# Tuning a nanobody against SecB

The target is SecB from Oecophyllibacter saccharovorans, a chaperone that holds newly made proteins unfolded for export. The site considered here spans a face of β-strands and the nearby helices, including the C-terminal one.

Target sequence: MSSRSKDTKKNSSDIKAGSPEGKRSSLRLEHGTQYLCQARLDVAGQPGILQVLQGVPHLHLRVDVAIEPLAPEKGLYEVRLTLQGQGTIAGPEGQEPQTIYAASVVYGGLFGVEGSGSEEARKKLLSQEAPTALFHGARHTLLTLIRDAGFPVGAPQPIDFRTFWDQKKAAVARDQAALQEGR

The binder is a 122-residue nanobody with this starting sequence: QVQLAESGGGLVQAGGSLRLSCAASGRGFGYYTMGWFRQAPGKERDFVAGIDKDGLYTYYADSVKGRFTITRDNYKNTLYLQMDSLKPEDTAVYYCKGVRYDYDRGSLTAVWGQGTLVTVSS

Predicted complex (target, then binder):
Amino acid sequence: MSSRSKDTKKNSSDIKAGSPEGKRSSLRLEHGTQYLCQARLDVAGQPGILQVLQGVPHLHLRVDVAIEPLAPEKGLYEVRLTLQGQGTIAGPEGQEPQTIYAASVVYGGLFGVEGSGSEEARKKLLSQEAPTALFHGARHTLLTLIRDAGFPVGAPQPIDFRTFWDQKKAAVARDQAALQEGR
Amino acid sequence: QVQLAESGGGLVQAGGSLRLSCAASGRGFGYYTMGWFRQAPGKERDFVAGIDKDGLYTYYADSVKGRFTITRDNYKNTLYLQMDSLKPEDTAVYYCKGVRYDYDRGSLTAVWGQGTLVTVSS
């Protein structure tokens, strides 16, 4: 199902005019400028590691989302998506996998929340739809860093859109554990 | 970096209710995972409740489950703790805490409030 038809449905005001129920159908996210905030790559052991590498390192991905109200009275927010990848290879027998690169990117975007709706609906737009909009740029930049370091990346999409939110849950759990450490 | 200030503490009878607030000043409240801790006299500081950056996932110590509710309003830069069915053993100084993970550095930044006293009389 196309959520927006280029021929006719690019105008969300038609939805409001046809639906007087403001809470459930009237909140929408207006997409603004997207930008790279930070990109980082750390690699151990070039060029030696590249000469002995036998296959594609395993990419462990961590994902984080942060929301900053910039002008909340005007519905303006910044959302940042962090993708952090670590590439590992099998360690010596009986040992932990060896990390051979770490790459991270932070992508930001400006977003407007328009219409009327619940606080919960607003949280959902900013926590799910905005990071989804940032994902393609963030992923492209991350994979480019890894390839430029000389490492093979697996299938064309080693980061699956459908698992994105499951990985967000893992990041939330890690941050919760850090909160509880008492520091 | 944010700066945190708690309010809403006070004296209450057992079975009563209080709502604590933690106001954040400065920028970036939405980047912080937030929580409440408490320290009874002569005891270590204990975890009470935590909430993720977006307010979608909450966590509670077993001793407060069902009685305390953590919420946040990223629009008002405020963290809340609703405390119901209070018991004398809930008497403590309550602190809010925020952590922010810097993925680029691989390290954590933690900020604490100054605390607010809650006394529950029997």

All structures and binding outcomes here are computed, and none has been checked by experiment. Each step mutates the template, meaning the best design so far. Numbering runs sequentially along each chain rather than by an antibody scheme. Residues belong to the binder unless assigned to SecB or the target.

## 1. G30D/K53R/V99P

These mutations fall in CDR1, CDR2 and CDR3, respectively. The starting design cannot be placed reliably on SecB, so the old residues have no known partners. Given all three, predicted binding drops. The variant's placement is also uncertain, and no single mutation can be blamed.

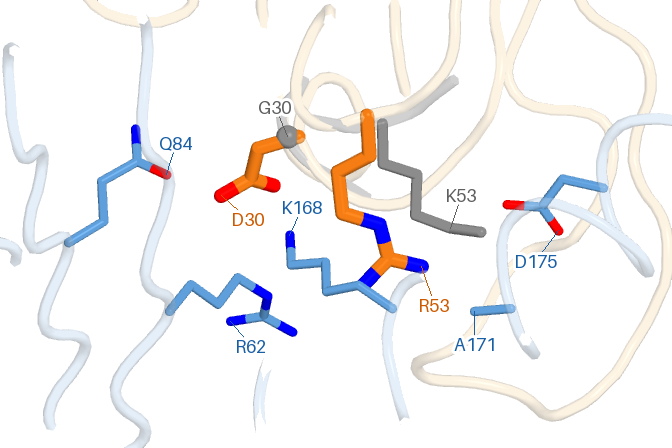
K53R and G30D near target R62, Q84, K168 and D175, with the old binder laid onto the new pose; old side chains are gray, new ones orange and target residues blue. Each close-up shows one of several predicted models, with close polar atoms joined by dashes; the description keeps to bonds found in a majority of the models.

## 2. K53W

K53 in CDR2, still without assignable contacts, becomes a bulky, uncharged aromatic. Predicted binding after K53W is weaker. The pose stays unresolved, so contacts cannot explain the loss.

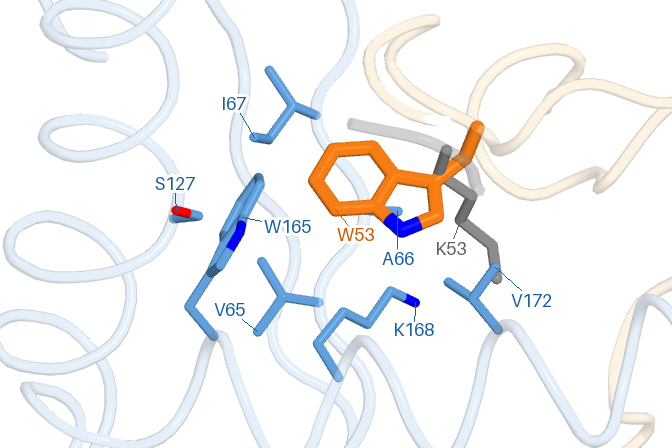
K53W with target V65, I67, W165 and K168.

## 3. Y57I

Y57 in CDR2, whose partners are likewise unknown, trades its ring for a branched aliphatic chain. The takeaway for Y57I: modelled binding holds roughly steady. With neither design docked convincingly, this says little about the position, and the template stays.

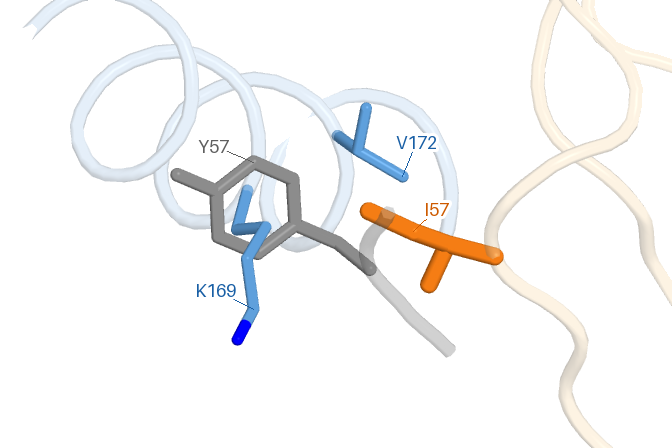
Y57I with target K169 and V172.

## 4. K97L

K97, at the base of CDR3, has no established contacts, and leucine removes its charge. With K97L, the binder is predicted to hold SecB more loosely. No trustworthy pose emerges to show why.

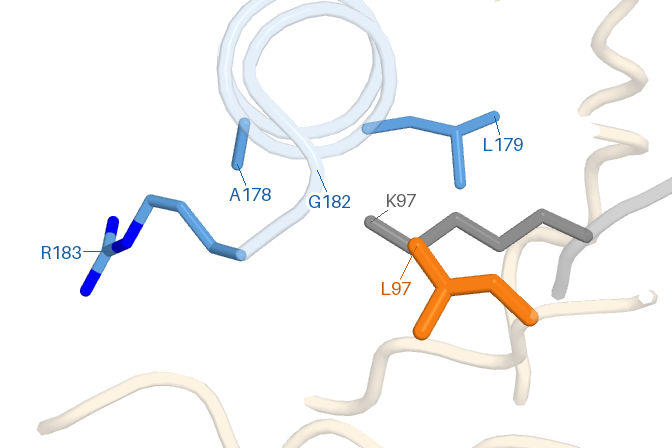
K97L with target A178, L179, G182 and R183.

## 5. Y59F

Y59 in CDR2, also without known partners, loses its hydroxyl. Given Y59F, predicted binding rises. A credible pose now appears, with F59 lying against V172 and Q176 on SecB's C-terminal helix. The ring plausibly suits their nonpolar carbons, though there is no earlier pose for comparison. This variant becomes the template.

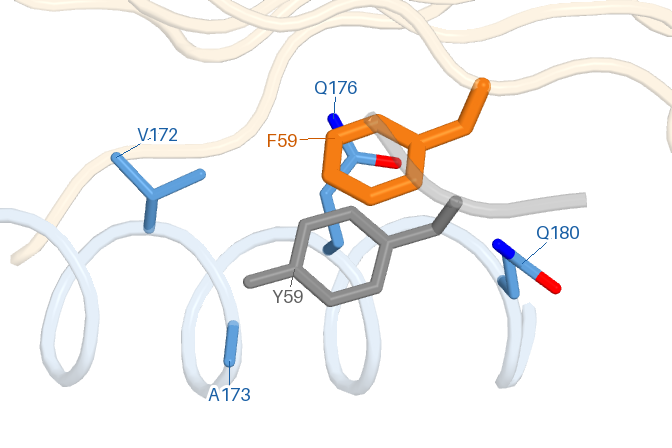
Y59F with target V172, A173, Q176 and Q180.

## 6. G55Q

G55 in CDR2 only grazes target K123, and glutamine adds a polar side chain there. Computed binding after G55Q is weaker, and the pose becomes unreliable again. This version of the loop may depend on glycine's flexibility, but no contacts confirm that. G55 stays.

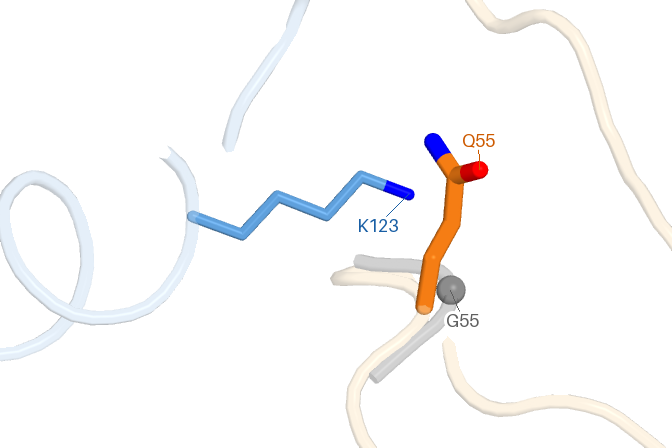
G55Q beside target K123, with the variant laid onto the earlier design's pose.

## 7. G30V

G30 in CDR1 just brushes target A66. The takeaway for G30V: predicted binding improves greatly.

V30 rests against target I67 and E68. Elsewhere, K53 gains a hydrogen bond to the backbone of target V65 and L56 meets target K124, while Y31 leaves target R80 and K53 loses its salt bridge to target D175. Valine probably supplies nonpolar surface that glycine lacks and may steady the loop along the strand. G30V joins Y59F in the template.

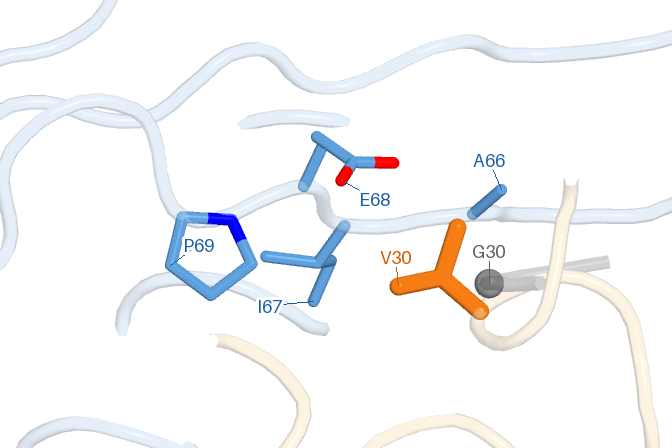
G30V with target A66, I67, E68 and P69.

## 8. Y103N

Y103 in CDR3 covers target R62, D64, T82 and Q84, and its backbone hydrogen-bonds to the last of these. With Y103N, the binder is expected to bind far more loosely.

N103 reaches only target Q84, albeit with a hydrogen bond. L56 shifts from target K124 to W165, V30 leaves target I67, and K53 loses its bond to target V65. In this pose, a small amide seems unable to replace a broad ring across the strands. Y103 stays.

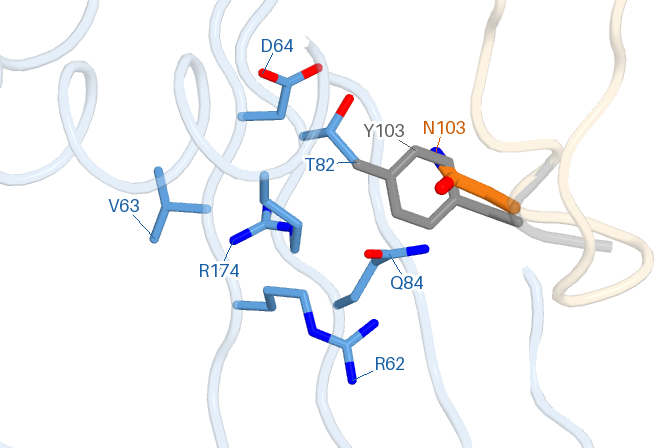
Y103N with target R62, D64, T82 and Q84.

## 9. K53R/G55Q/F59Y

In the template's CDR2, K53 forms a salt bridge with target D64 and a hydrogen bond to the target V65 backbone. The G55 backbone bonds to target K123, and F59 touches target Q176. Given the three mutations, predicted binding rises.

R53 keeps both of lysine's interactions, Q55 only skims target K123, and Y59 contacts target V172 as well as Q176. The D54 backbone takes over the bond to target K123, and L56 trades target K124 for W165 and K168. The loop may sit better as a whole, but no mutation can be credited separately. Notice that G55Q alone was unfavorable and F59Y reverses an earlier gain, so context evidently matters. The template now differs from the start by G30V/K53R/G55Q.

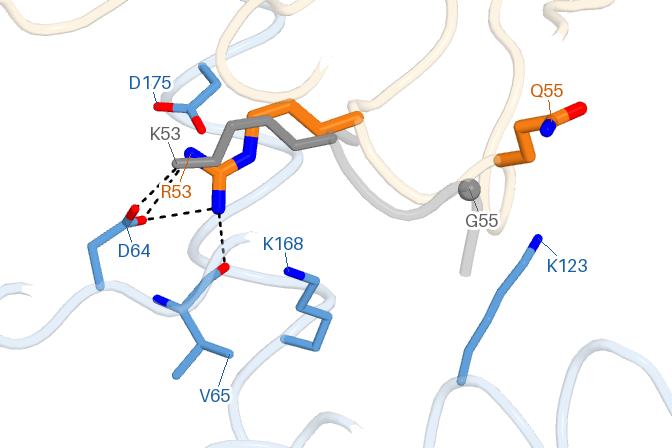
K53R and G55Q with target D64, V65, K123, K168 and D175.

## 10. Y103F

Y103 now lies across target D64, T82 and Q84, and phenylalanine removes just its hydroxyl. Predicted binding after Y103F is much weaker. F103 retains only target Q84. The hydroxyl may help seat the ring on this polar patch, although the model shows no hydrogen bond from it. The template is unchanged.

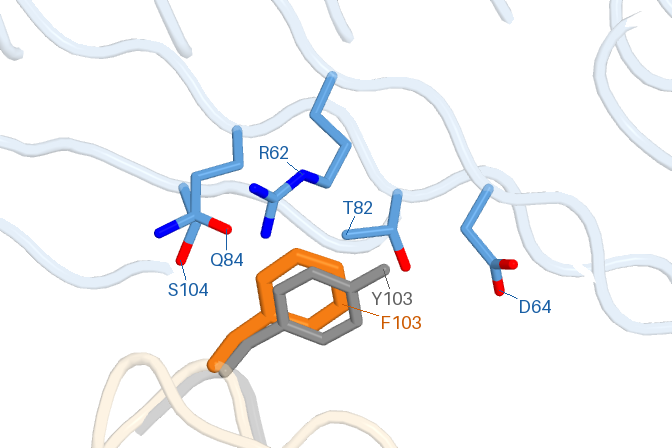
Y103F with target R62, D64, T82 and Q84.

## 11. Y57R

Y57 leans on target K169 and V172. The takeaway for Y57R: modelled binding deteriorates.

R57 finds no lasting partner, L56 leaves target K168, and Y59 leaves target V172. New contacts from F37 to target Q180 and from D104 to target R40 do not compensate. Arginine probably fits poorly beside the helix's lysines, where an uncharged side chain can rest on their carbon stems. Y57 stays.

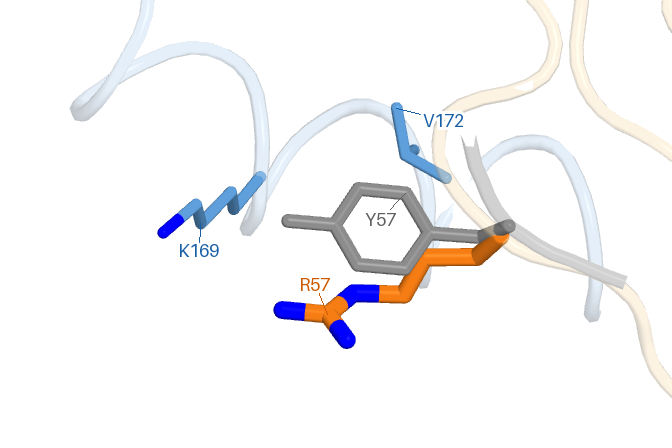
Y57R with target K169 and V172.

## 12. R53D/K97E/V99N

R53 pairs with target D64 and bonds to the target V65 backbone. K97 hydrogen-bonds to the backbones of target L179 and G182, and both K97 and V99 touch that leucine. With these mutations, the binder is predicted to bind far more loosely.

No dependable pose remains. Two charge reversals and a lost hydrophobic side chain could each contribute, and this step cannot separate them. The variant is discarded.

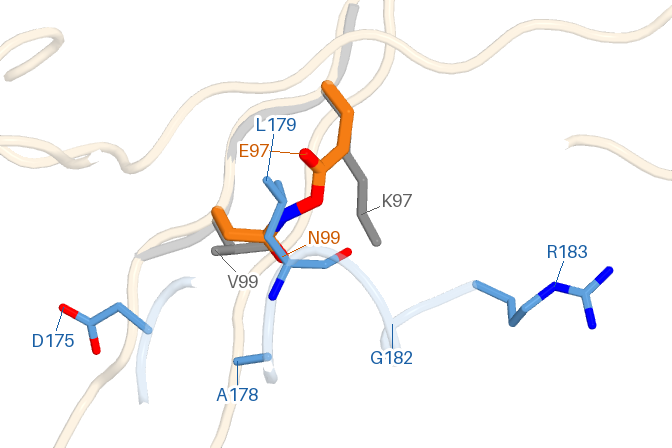
K97E and V99N near target D175, L179, G182 and R183, with the variant laid onto the earlier design's pose.

## 13. Y31L

Y31 in CDR1 sits against target A66. Given Y31L, predicted binding drops.

L31 makes no consistent contact, and the binder shifts. D54 and Q55 find target I67, E68 and P69, but V30 loses target E68, D54 loses target K123, and L56 loses target W165. The longer, flatter tyrosine may help hold the template's orientation, and it stays.

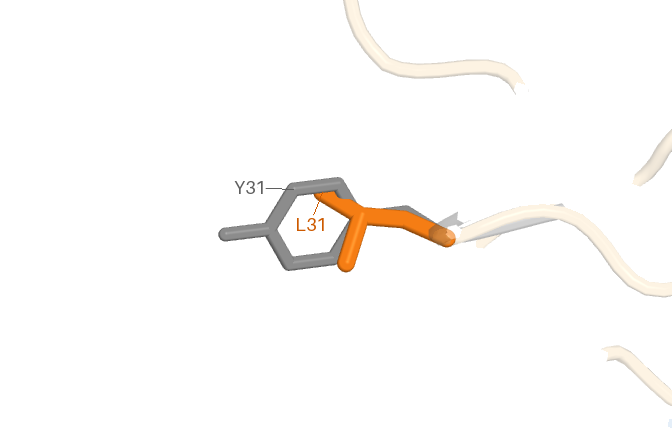
Y31L, with the old binder laid onto the new pose and no target residue close enough to draw.

## 14. K97D

This time K97, with its bonds to the target L179 and G182 backbones, changes alone. Computed binding after K97D is far weaker, and the binder can no longer be placed with confidence.

Carbonyls at a helix's C-terminal end favor a positive hydrogen-bond donor. Aspartate is short, negative and unable to donate. Leucine in step 4 cannot donate either, so both results fit a role for lysine in capping the helix. K97 stays.

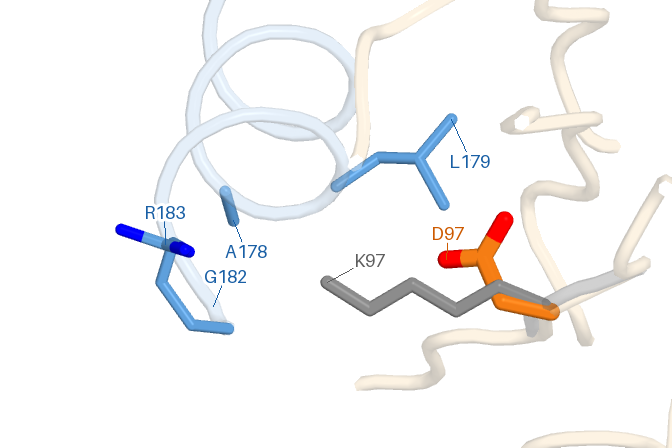
K97D near target A178, L179, G182 and R183, with the variant laid onto the earlier design's pose.

## 15. A110N

A110 in CDR3 has no persistent contact with SecB. The takeaway for A110N: predicted binding holds about steady. N110 also stays clear of the target, which probably explains the indifference. The template keeps alanine.

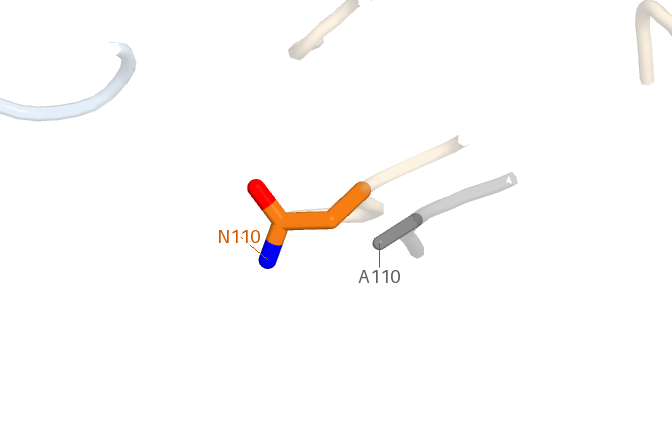
A110N, with no target residue close enough to draw.

## 16. Y59N

Y59 rests on target V172 and Q176. With Y59N, the binder is expected to grip SecB more loosely.

N59 makes only glancing contact with target Q176 and Q180. T33 leaves target L179 and L56 leaves target K168, although D104 gains a salt bridge to target R40. Since both phenylalanine and tyrosine appear in improved designs, the ring is likely what counts. Y59 stays.

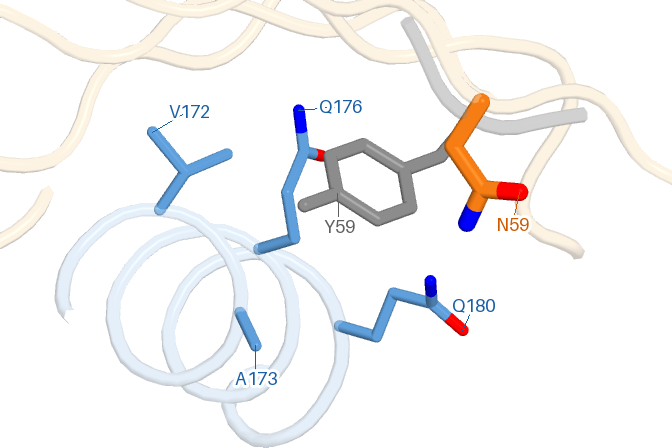
Y59N with target V172, A173, Q176 and Q180.

## 17. D54Y

D54 in CDR2 forms a salt bridge with target K168, and its backbone bonds to target K123. Given D54Y, predicted binding stays about level.

The binder shifts, placing Y54 against target W165 and V172. Q55 bonds to target I67 and E68, and L56 meets target I67. Meanwhile, V30, Y31 and R53 lose their respective contacts with target E68, A66 and V65. Gains and losses appear to cancel, and the template keeps D54.

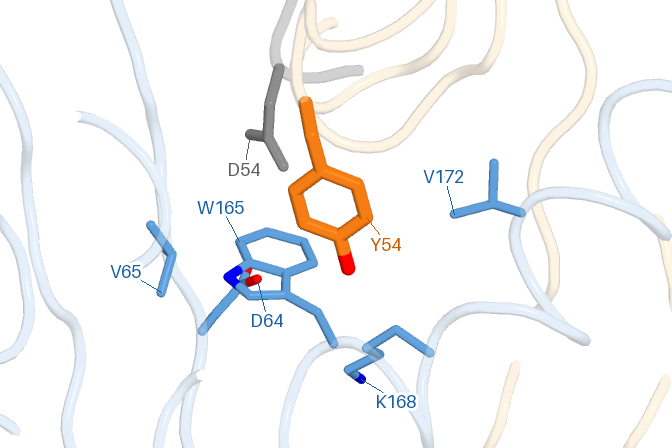
D54Y with target D64, V65, W165, K168 and V172, the old binder laid onto the new pose.

## 18. Y103N

The mutation from step 8 returns on the current template, where Y103 covers target D64, T82 and Q84. Predicted binding after Y103N is about the same.

N103 has no stable partner and the pose shifts. D54 and Q55 engage target I67, E68 and P69, while V30, Y31 and R53 lose the same contacts as in step 17. Q55, absent in step 8, may support this alternative fit and offset the missing ring. The template is unchanged.

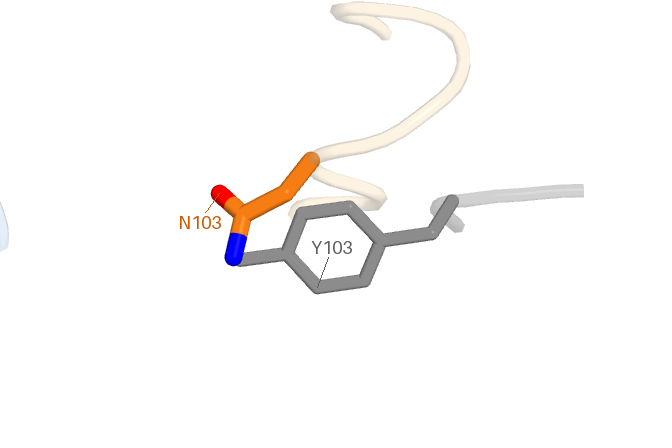
Y103N, with the old binder laid onto the new pose and no target residue close enough to draw.

## What SecB favors in a binder

The best design is the step 9 template, G30V/K53R/G55Q. It has a confidently modelled interface and is predicted to bind far better than the start.

Final sequence: QVQLAESGGGLVQAGGSLRLSCAASGRGFVYYTMGWFRQAPGKERDFVAGIDRDQLYTYYADSVKGRFTITRDNYKNTLYLQMDSLKPEDTAVYYCKGVRYDYDRGSLTAVWGQGTLVTVSS

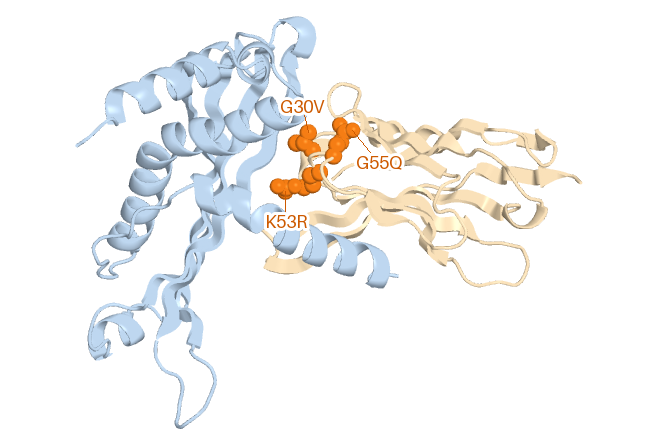
The final complex, with the target pale blue, the binder pale orange and side chains that differ from the start as orange spheres.

Along SecB's C-terminal helix, the predictions favor uncharged, bulky side chains: tyrosine at 57 against target K169 and V172, and an aromatic ring at 59 against target V172 and Q176. They also favor lysine at 97, where it can cap the helix. T33, F37 and V99 gather around target L179, though none is tested alone.

On the strands, the predictions favor valine over glycine at 30, tyrosine at 31, and a positive side chain at 53 facing target D64. Tyrosine is the safest choice at 103, since phenylalanine fares badly and asparagine is tolerated only on one template, with a shifted pose. Position 54 accepts tyrosine with a similar shift, 110 accepts asparagine, and glutamine at 55 depends on its context.

The models argue against an acidic or aliphatic residue at 97, arginine at 57, and replacing the rings at 31 or 59 with smaller side chains. Because a mutation's predicted effect can change with the template, each preference is worth rechecking whenever the pose moves.